Interviewer: Which surface does this nanobody cover on its target, the TrpR-related protein YerC/YecD from an unclassified Bacillota bacterium?

The target sequence, possibly a single domain: MDDKYLMLYEAFLTCESQDEIRVFLEDVCTYKEIEAMADRLWVARLLSAGYTYEHIEKMTSISSATISRVNRCLIKGNGGYRNVLEKSGTK

The starting binder: QVQLQESGGGLVQAGGSLRLSCAASGSLAAYKVVGWYRQAPGKQRELVAAILNLRFTNYANSVKGRFTISRDNAANTVYLQMNSLKPEDTAVYYCNVDRPLPGGRIDEYWGQGTQVTVSS

Folding the sequences together gives this model.
């Protein structure tokens, strides 16, 4: 196992509040990288709520390619979206 | 079926503030997304702010930090607080609610719109 990836995962587990996560992400990521992650999670929530690609594009201006990628991860991914959405009380 | 009525629009100087209201004739909790859109002359209607599942907010990049969406469940009313207004915010503002239906259809309702004009 690559130690730098384990170190990254452990760093997230070390954060104990939203504010600590925000500050860590702001140091590690560019603004655009954070925005893209937030957009993908927003799309995941809309897809899980039953919205169609067409309506999500209209609502958000996020590309159909991005929506399709998120949907594939929801259905056939590693369970990352599903786990987060279930634990956060949406659906 | 719900009816939506916007109020609070008008003429304001750049840098000023307005608070838009949208009164609903029925329960807003029946809808998954409640929000505000705007349409400027010659442009497509765009999302301004939305609340998903009574909890999560999303803002257009052009309004982040200046506009705040909120709701009052007891009053069945949605608000848009608009601060630090710019001439580019000039548009007709629409209240909207929607929810998905079986078969890929969307049950949605729009208000008639309220004009916001920001002069320099």
């Amino acid at each position: 196992m690559d130690d730098k990836y384990l170190m990254l995962y452990e760093a997230f587990l070390t954060c104990e509040s939203q504010d600590e996560i925000r500050v860590f992400l702001e140091d590690v990521c560019t603004y655009k990288e954070i925005e893209a992650m937030a957009d993908r999670l927003w799309v995941a929530r809309l897809l899980s709520a039953g919205y169609t690609y067409e309506h999500i594009e209209k609502m958000t201006s996020i590309s159909s390619a991005t929506i399709s990628r998120v949907n594939r991860c929801l259905i056939k991914g590693n369970g990352g979206y599903r786990n987060v959405l279930e634990k956060s009380g949406t659906k | 079926q719900v009816q939506l009525q916007e109020s609070g629009g008008g003429l304001v100087q750049a840098g000023g503030s307005l608070r838009l209201s949208c009164a609903a004739s029925g329960s807003l909790a029946a809808y998954k997304v409640v929000g505000w859109y705007r349409q400027a002359p010659g442009k497509q209607r765009e999302l301004v702010a939305a609340i998903l599942n009574l909890r999560f907010t999303n803002y257009a990049n052009s309004v982040k930090g200046r506009f705040t969406i909120s709701r009052d469940n007891a009053a069945n009313t949605v608000y848009l607080q608009m601060n630090s207004l710019k001439p580019e915010d000039t548009a007709v503002y629409y209240c909207n609610v929607d929810r998905p239906l079986p078969g890929g259809r969307i049950d949605e309702y729009w208000g008639q719109g309220t004009q916001v004009t920001v002069s320099s």

Designer: Mainly a patch formed by the target's helical W42, R45, L46, H55 and M59, with Y51 in a connecting loop. Numbering runs sequentially along each chain, with no antibody scheme. Every structure and outcome here is predicted, and none is measured.

Interviewer: Is the binder edit F56D bad news for binding?

Designer: Yes, predicted binding falls sharply. In CDR2, F56 lies against the target's W42, R45 and T90, while the mutant has no reliable placement. Aspartate might seem a partner for R45, but losing a broad ring for a small charged group probably costs too much. The starting binder remains the working design.

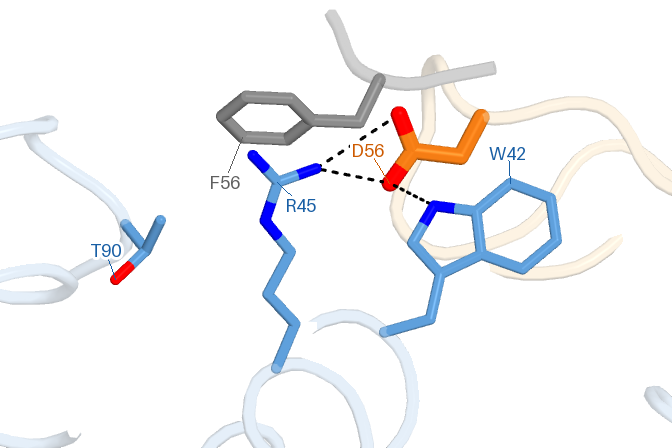
F56D near the target's W42, R45 and T90, with the old side chain gray, the new one orange and target residues blue. These views use one predicted model apiece and draw its polar contacts as dashes; a bond that most other predictions lack is treated as absent in the text.

Interviewer: Does Y31F hurt binding?

Designer: No, the prediction is neutral, so it isn't kept. Neither ring at this CDR1 position touches the target consistently, which may be why the hydroxyl is dispensable. Elsewhere, the binder's V33 gains a backbone hydrogen bond to target Y51, and its D98 settles against H55, without evident benefit.

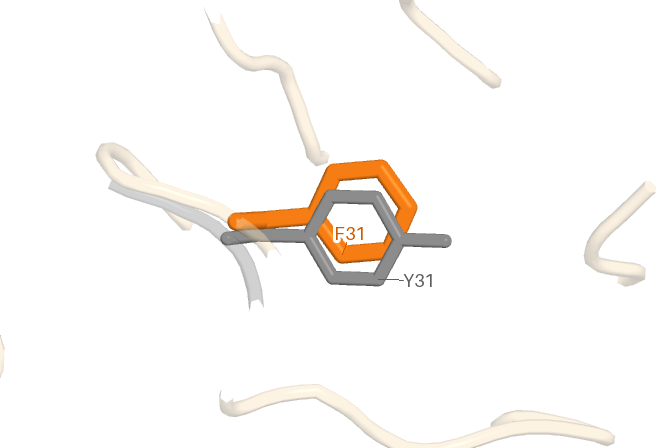
Y31F, with no target residue close enough to draw.

Interviewer: Does P100S give better affinity than the working design has?

Designer: No, far poorer predicted affinity. P100, in CDR3, rests on the target's G50 and Y51, and with serine the complex becomes uncertain. Proline offers a nonpolar ring and restrains the backbone, and either could be what serine lacks.

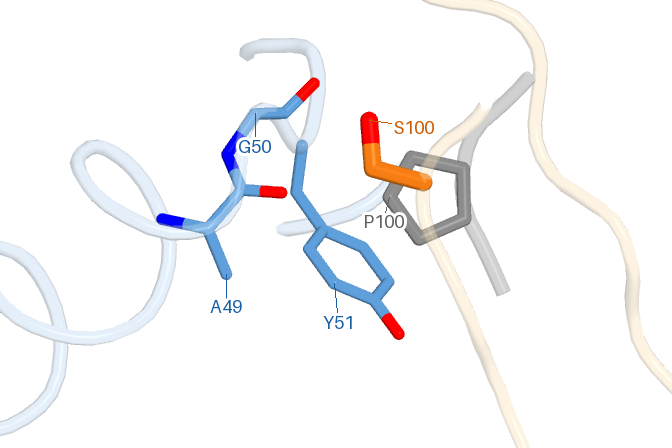
P100S beside the target's A49, G50 and Y51.

Interviewer: Tell me whether the D98Y/P100S/G104L mutant gains or loses affinity.

Designer: It is predicted to lose a great deal. In CDR3, D98 hydrogen-bonds to the target's Y51 and H55, while G104 only grazes T52. The new contacts can't be read with confidence. P100S is very damaging alone, so we learn little about the other two edits.

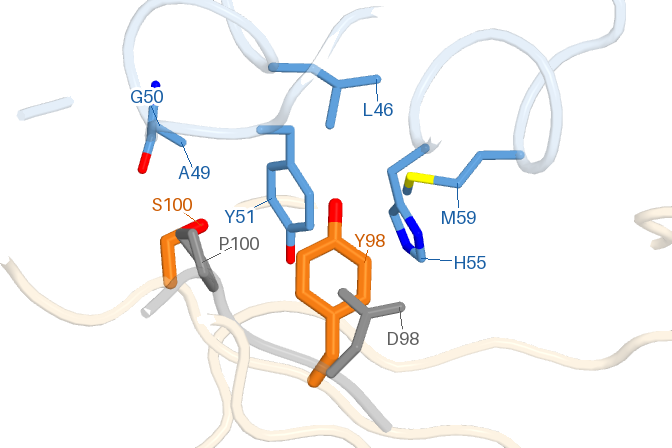
D98Y and P100S, overlaid on the earlier pose, with the target's L46, A49, G50, Y51, H55 and M59.

Interviewer: Is V33A/L52I/P100G a setback for binding?

Designer: Yes, a large predicted setback, with no dependable pose. The binder's V33 in CDR1 touches the target's Y51 and M59, and L52 in CDR2 nestles against W42, R45 and L46. The edits shrink one nonpolar side chain, reshape another and remove the proline ring. Any could be responsible.

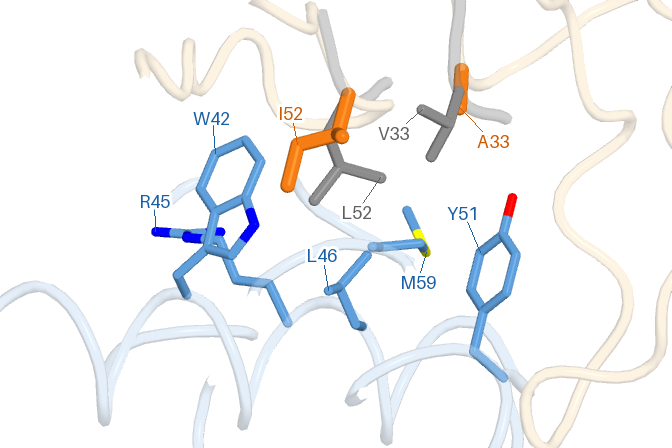
L52I and V33A, overlaid on the earlier pose, with the target's W42, R45, L46, Y51 and M59.

Interviewer: Does binding suffer with R99K?

Designer: No, it is expected to stay about level, and arginine stays. Both side chains at this CDR3 position just brush the target's Y51. The swap preserves the positive charge and seems to disturb little.

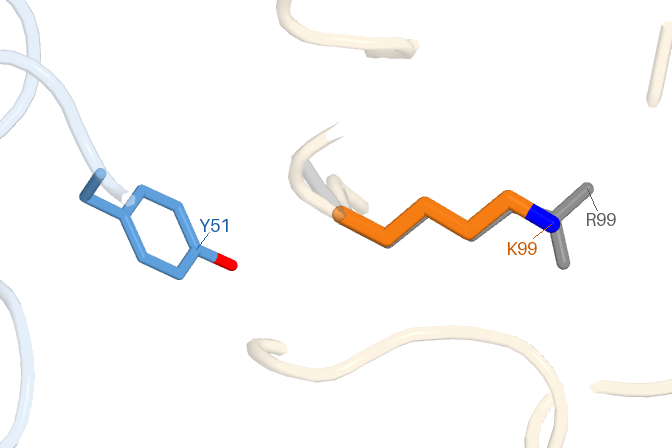
R99K near the target's Y51.

Interviewer: Does F56T/I106Q improve on the working design's affinity?

Designer: No, computed affinity is much poorer, and no convincing complex emerges. Threonine removes the ring beside the target's W42, while glutamine puts a polar group where CDR3's I106 leans on Y51 and H55. Both plausibly weaken nonpolar packing, but their effects can't be separated.

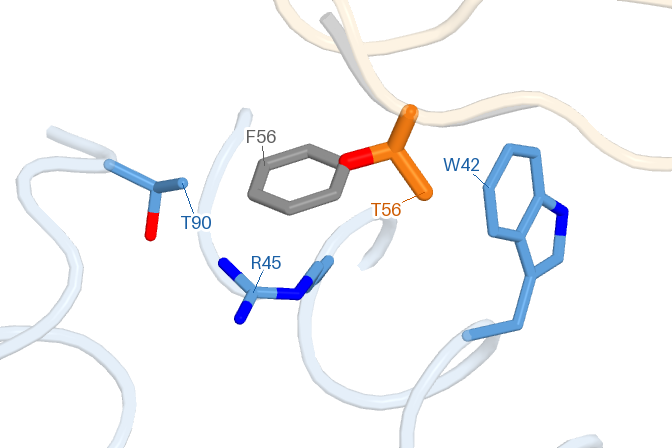
F56T, overlaid on the earlier pose, with the target's W42, R45 and T90.

Interviewer: Does the N58W/P100Y mutant gain or lose affinity?

Designer: It loses heavily in the prediction. N58, in CDR2, touches the target's W42, and P100 sits close against the loop carrying Y51. Large rings may crowd either site, though without a trustworthy pose that is a guess.

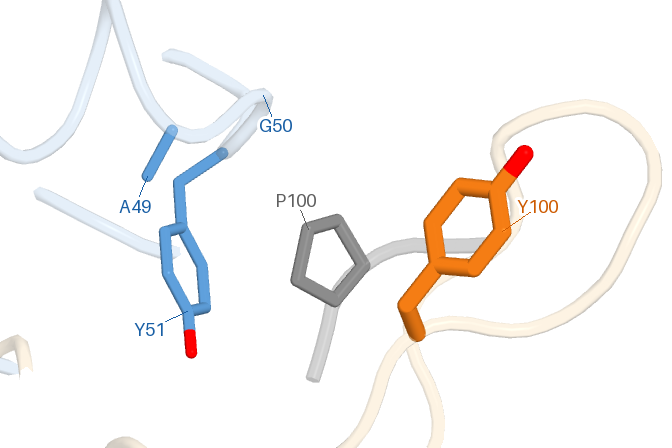
P100Y, overlaid on the earlier pose, with the target's A49, G50 and Y51.

Interviewer: Would G104A/I106F be bad for binding?

Designer: Yes, very bad by the prediction, which can't place the binder securely. Phenylalanine may be too bulky against the target's Y51 and H55. Alternatively, CDR3 may need glycine's backbone freedom near target T52.

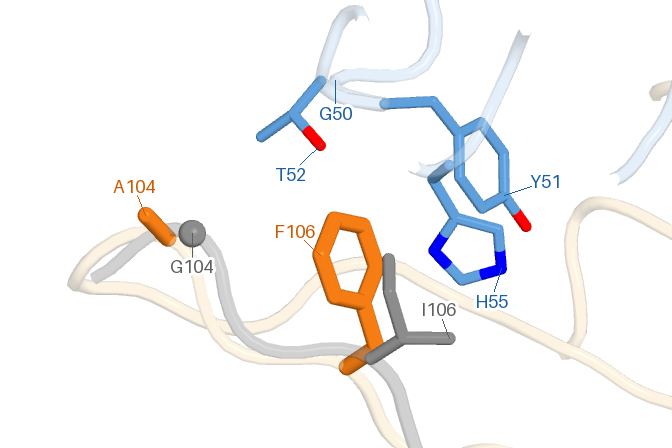
I106F and G104A beside the target's G50, Y51, T52 and H55.

Interviewer: Is K32T/R105V bad news?

Designer: No, good news: predicted binding rises, and this becomes the working design. In CDR1, threonine lies against the target's Y51 as lysine did. CDR3 position 105 has no lasting contact before or after. Both edits remove a long, positively charged side chain, but the contacts explain neither the gain nor which edit supplies it.

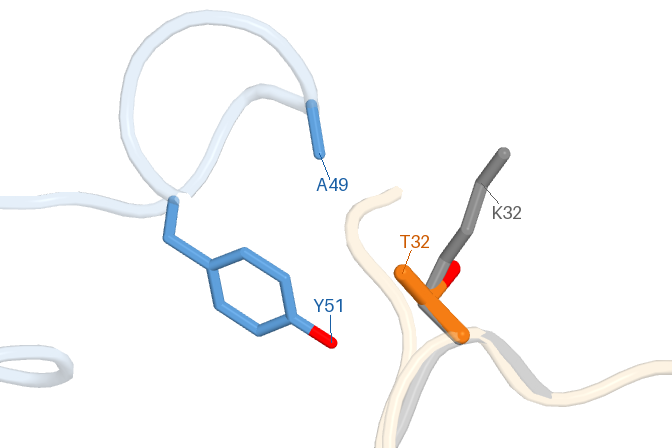
K32T beside the target's A49 and Y51.

Interviewer: Does L52V give that design better affinity?

Designer: No, far poorer modelled affinity. The binder's leucine reaches the target's W42, R45 and L46, whereas valine leaves the pose unresolved. Being shorter and branched nearer the backbone, it probably can't fill the same space, though it too is nonpolar.

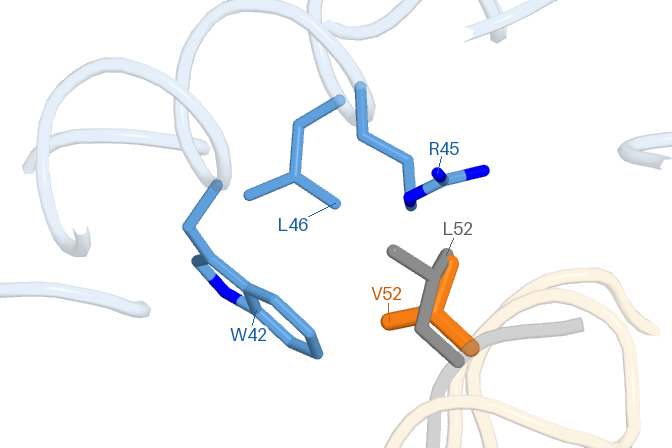
L52V with the target's W42, R45 and L46.

Interviewer: Tell me whether D98N gains or loses affinity.

Designer: It gains predicted affinity and is carried forward. Asparagine keeps the hydrogen bonds to target Y51 and the packing against Y51 and H55, but drops the hydrogen bond to H55. The binder's E108 takes up bonding to H55, giving up a salt bridge to target K58. A neutral amide may be easier to bury here than a charged carboxylate.

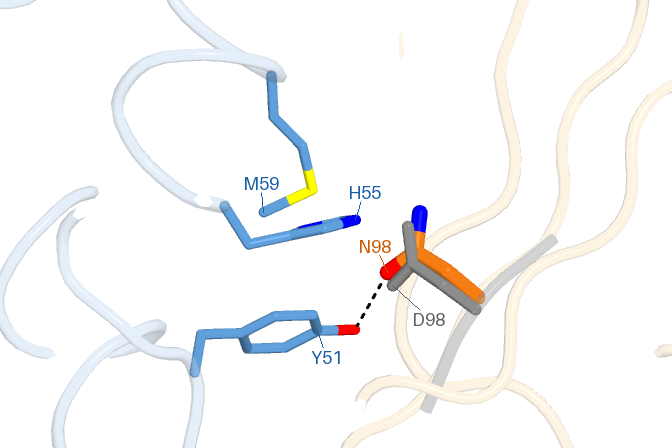
D98N with the target's Y51, H55 and M59.

Interviewer: Is I106L harmful to binding?

Designer: No, it's predicted to help, and it joins the working design. Leucine touches the target's Y51 and H55 just as isoleucine does, while the binder's N98 and E108 lose their contacts with H55. That doesn't account for a gain; perhaps branching farther from the backbone fits those rings better.

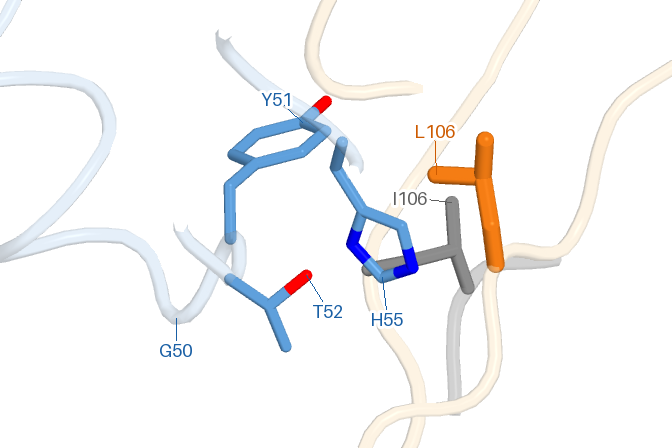
I106L beside the target's G50, Y51, T52 and H55.

Interviewer: Does A50Y/N53D/F56Y hurt binding?

Designer: No, computed binding improves, and all three CDR2 edits are kept. Where A50 scarcely reaches the target's W42, Y50 packs against W42 and M59 and hydrogen-bonds to W42 and the M59 backbone. N53 only skims target T90, whereas D53 forms a salt bridge with R45. Y56 stays on W42 but loses phenylalanine's contact with R45.

Elsewhere, the binder's framework L47 meets target M59, and P100 reaches A49. Its R55 loses a hydrogen bond to the target's S88 backbone, and N98 loses its packing and backbone hydrogen bond with Y51. The new tyrosine at 50 and the charge pair look helpful, but no edit is isolated.

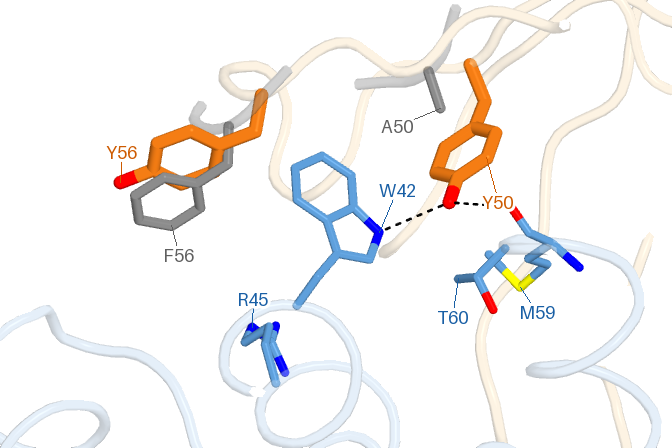
A50Y and F56Y with the target's W42, R45, M59 and T60.

Interviewer: Does D53W/N98F/P100N beat the working design's affinity?

Designer: No, it's expected to fall far short, with no credible pose. The new side chains give up the salt bridge to target R45, the amide that can hydrogen-bond to Y51, and the proline ring against A49, G50 and Y51. The blame can't be divided.

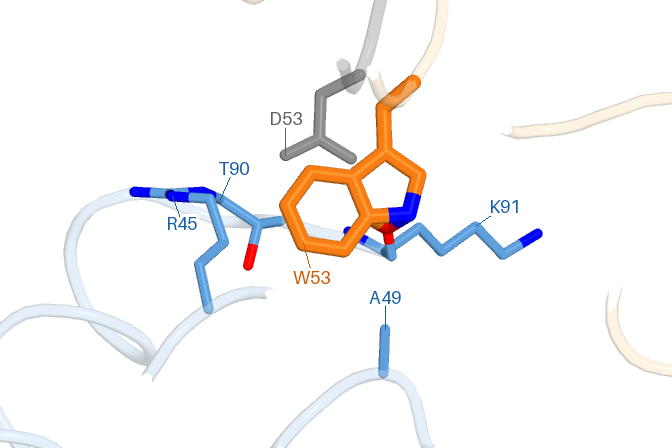
D53W near the target's R45, A49, T90 and K91.

Interviewer: Does the Y56R mutant gain or lose affinity?

Designer: It loses predicted affinity, so tyrosine stays. Arginine still lies on the target's W42, and the binder's R55 regains its hydrogen bond to the S88 backbone. An aromatic ring probably suits W42 better, and a positive charge may be unwelcome near target R45.

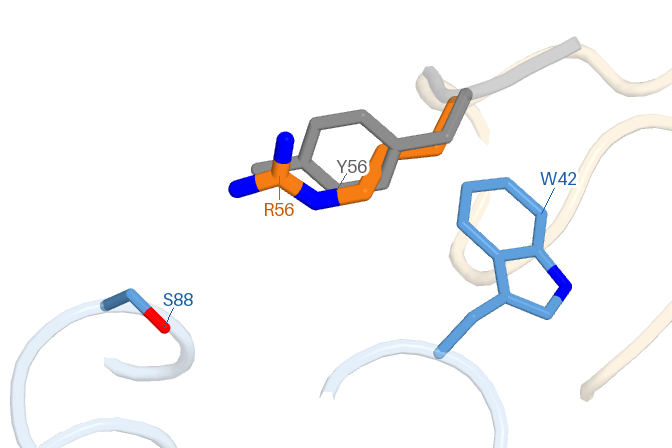
Y56R with the target's W42 and S88.

Interviewer: Is V33P/L52I/R99Q bad news for binding?

Designer: Yes, the predicted loss is large and the placement uncertain. Proline could distort CDR1 where valine meets the target's Y51 and M59. Isoleucine branches near the backbone, like the valine that fares poorly at 52. R99 only brushes Y51, making it a less likely cause, but none is singled out.

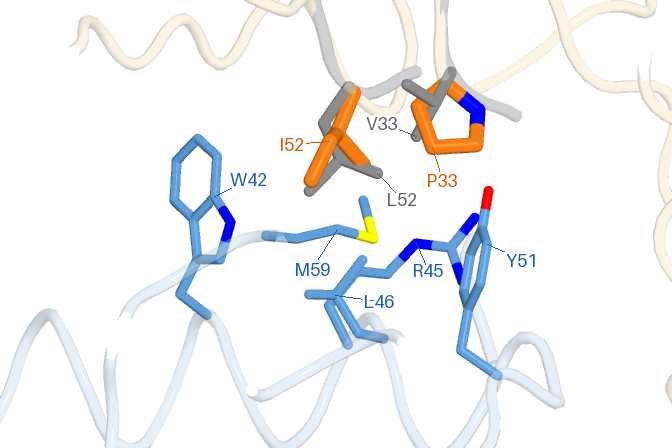
L52I and V33P, overlaid on the earlier pose, with the target's W42, R45, L46, Y51 and M59.

Interviewer: Which design comes out best overall?

Designer: The one carrying K32T/A50Y/N53D/F56Y/D98N/R105V/I106L. It is predicted to bind far better than the start, with a confidently modelled interface.

Its sequence: QVQLQESGGGLVQAGGSLRLSCAASGSLAAYTVVGWYRQAPGKQRELVAYILDLRYTNYANSVKGRFTISRDNAANTVYLQMNSLKPEDTAVYYCNVNRPLPGGVLDEYWGQGTQVTVSS

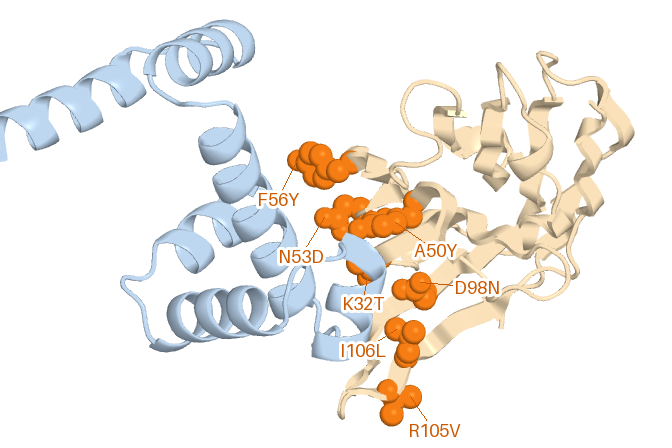
The final complex, with the target pale blue, the binder pale orange and side chains that differ from the start as orange spheres.

Interviewer: What does this target want from a binder?

Designer: The predictions favor close packing around its W42 and Y51. On the W42 side, that means leucine at binder position 52 and an aromatic ring at 56, with N58 alongside. As a group with Y56, they favor Y50 spanning W42 and M59, and D53 pairing with R45. The binder's V33 and L47 also cover M59.

Around the target's Y51, they favor proline at 100, a neutral hydrogen-bonding amide at 98 and leucine at 106, with T32 and V33 packing nearby.

They argue against shortening L52, putting either charge at 56 or replacing P100, where every mutant fares poorly, although only serine appears alone. Large rings at 58, 98 or 106 are suspect, but only from combined edits. Conservative swaps at 31 and 99 offer little.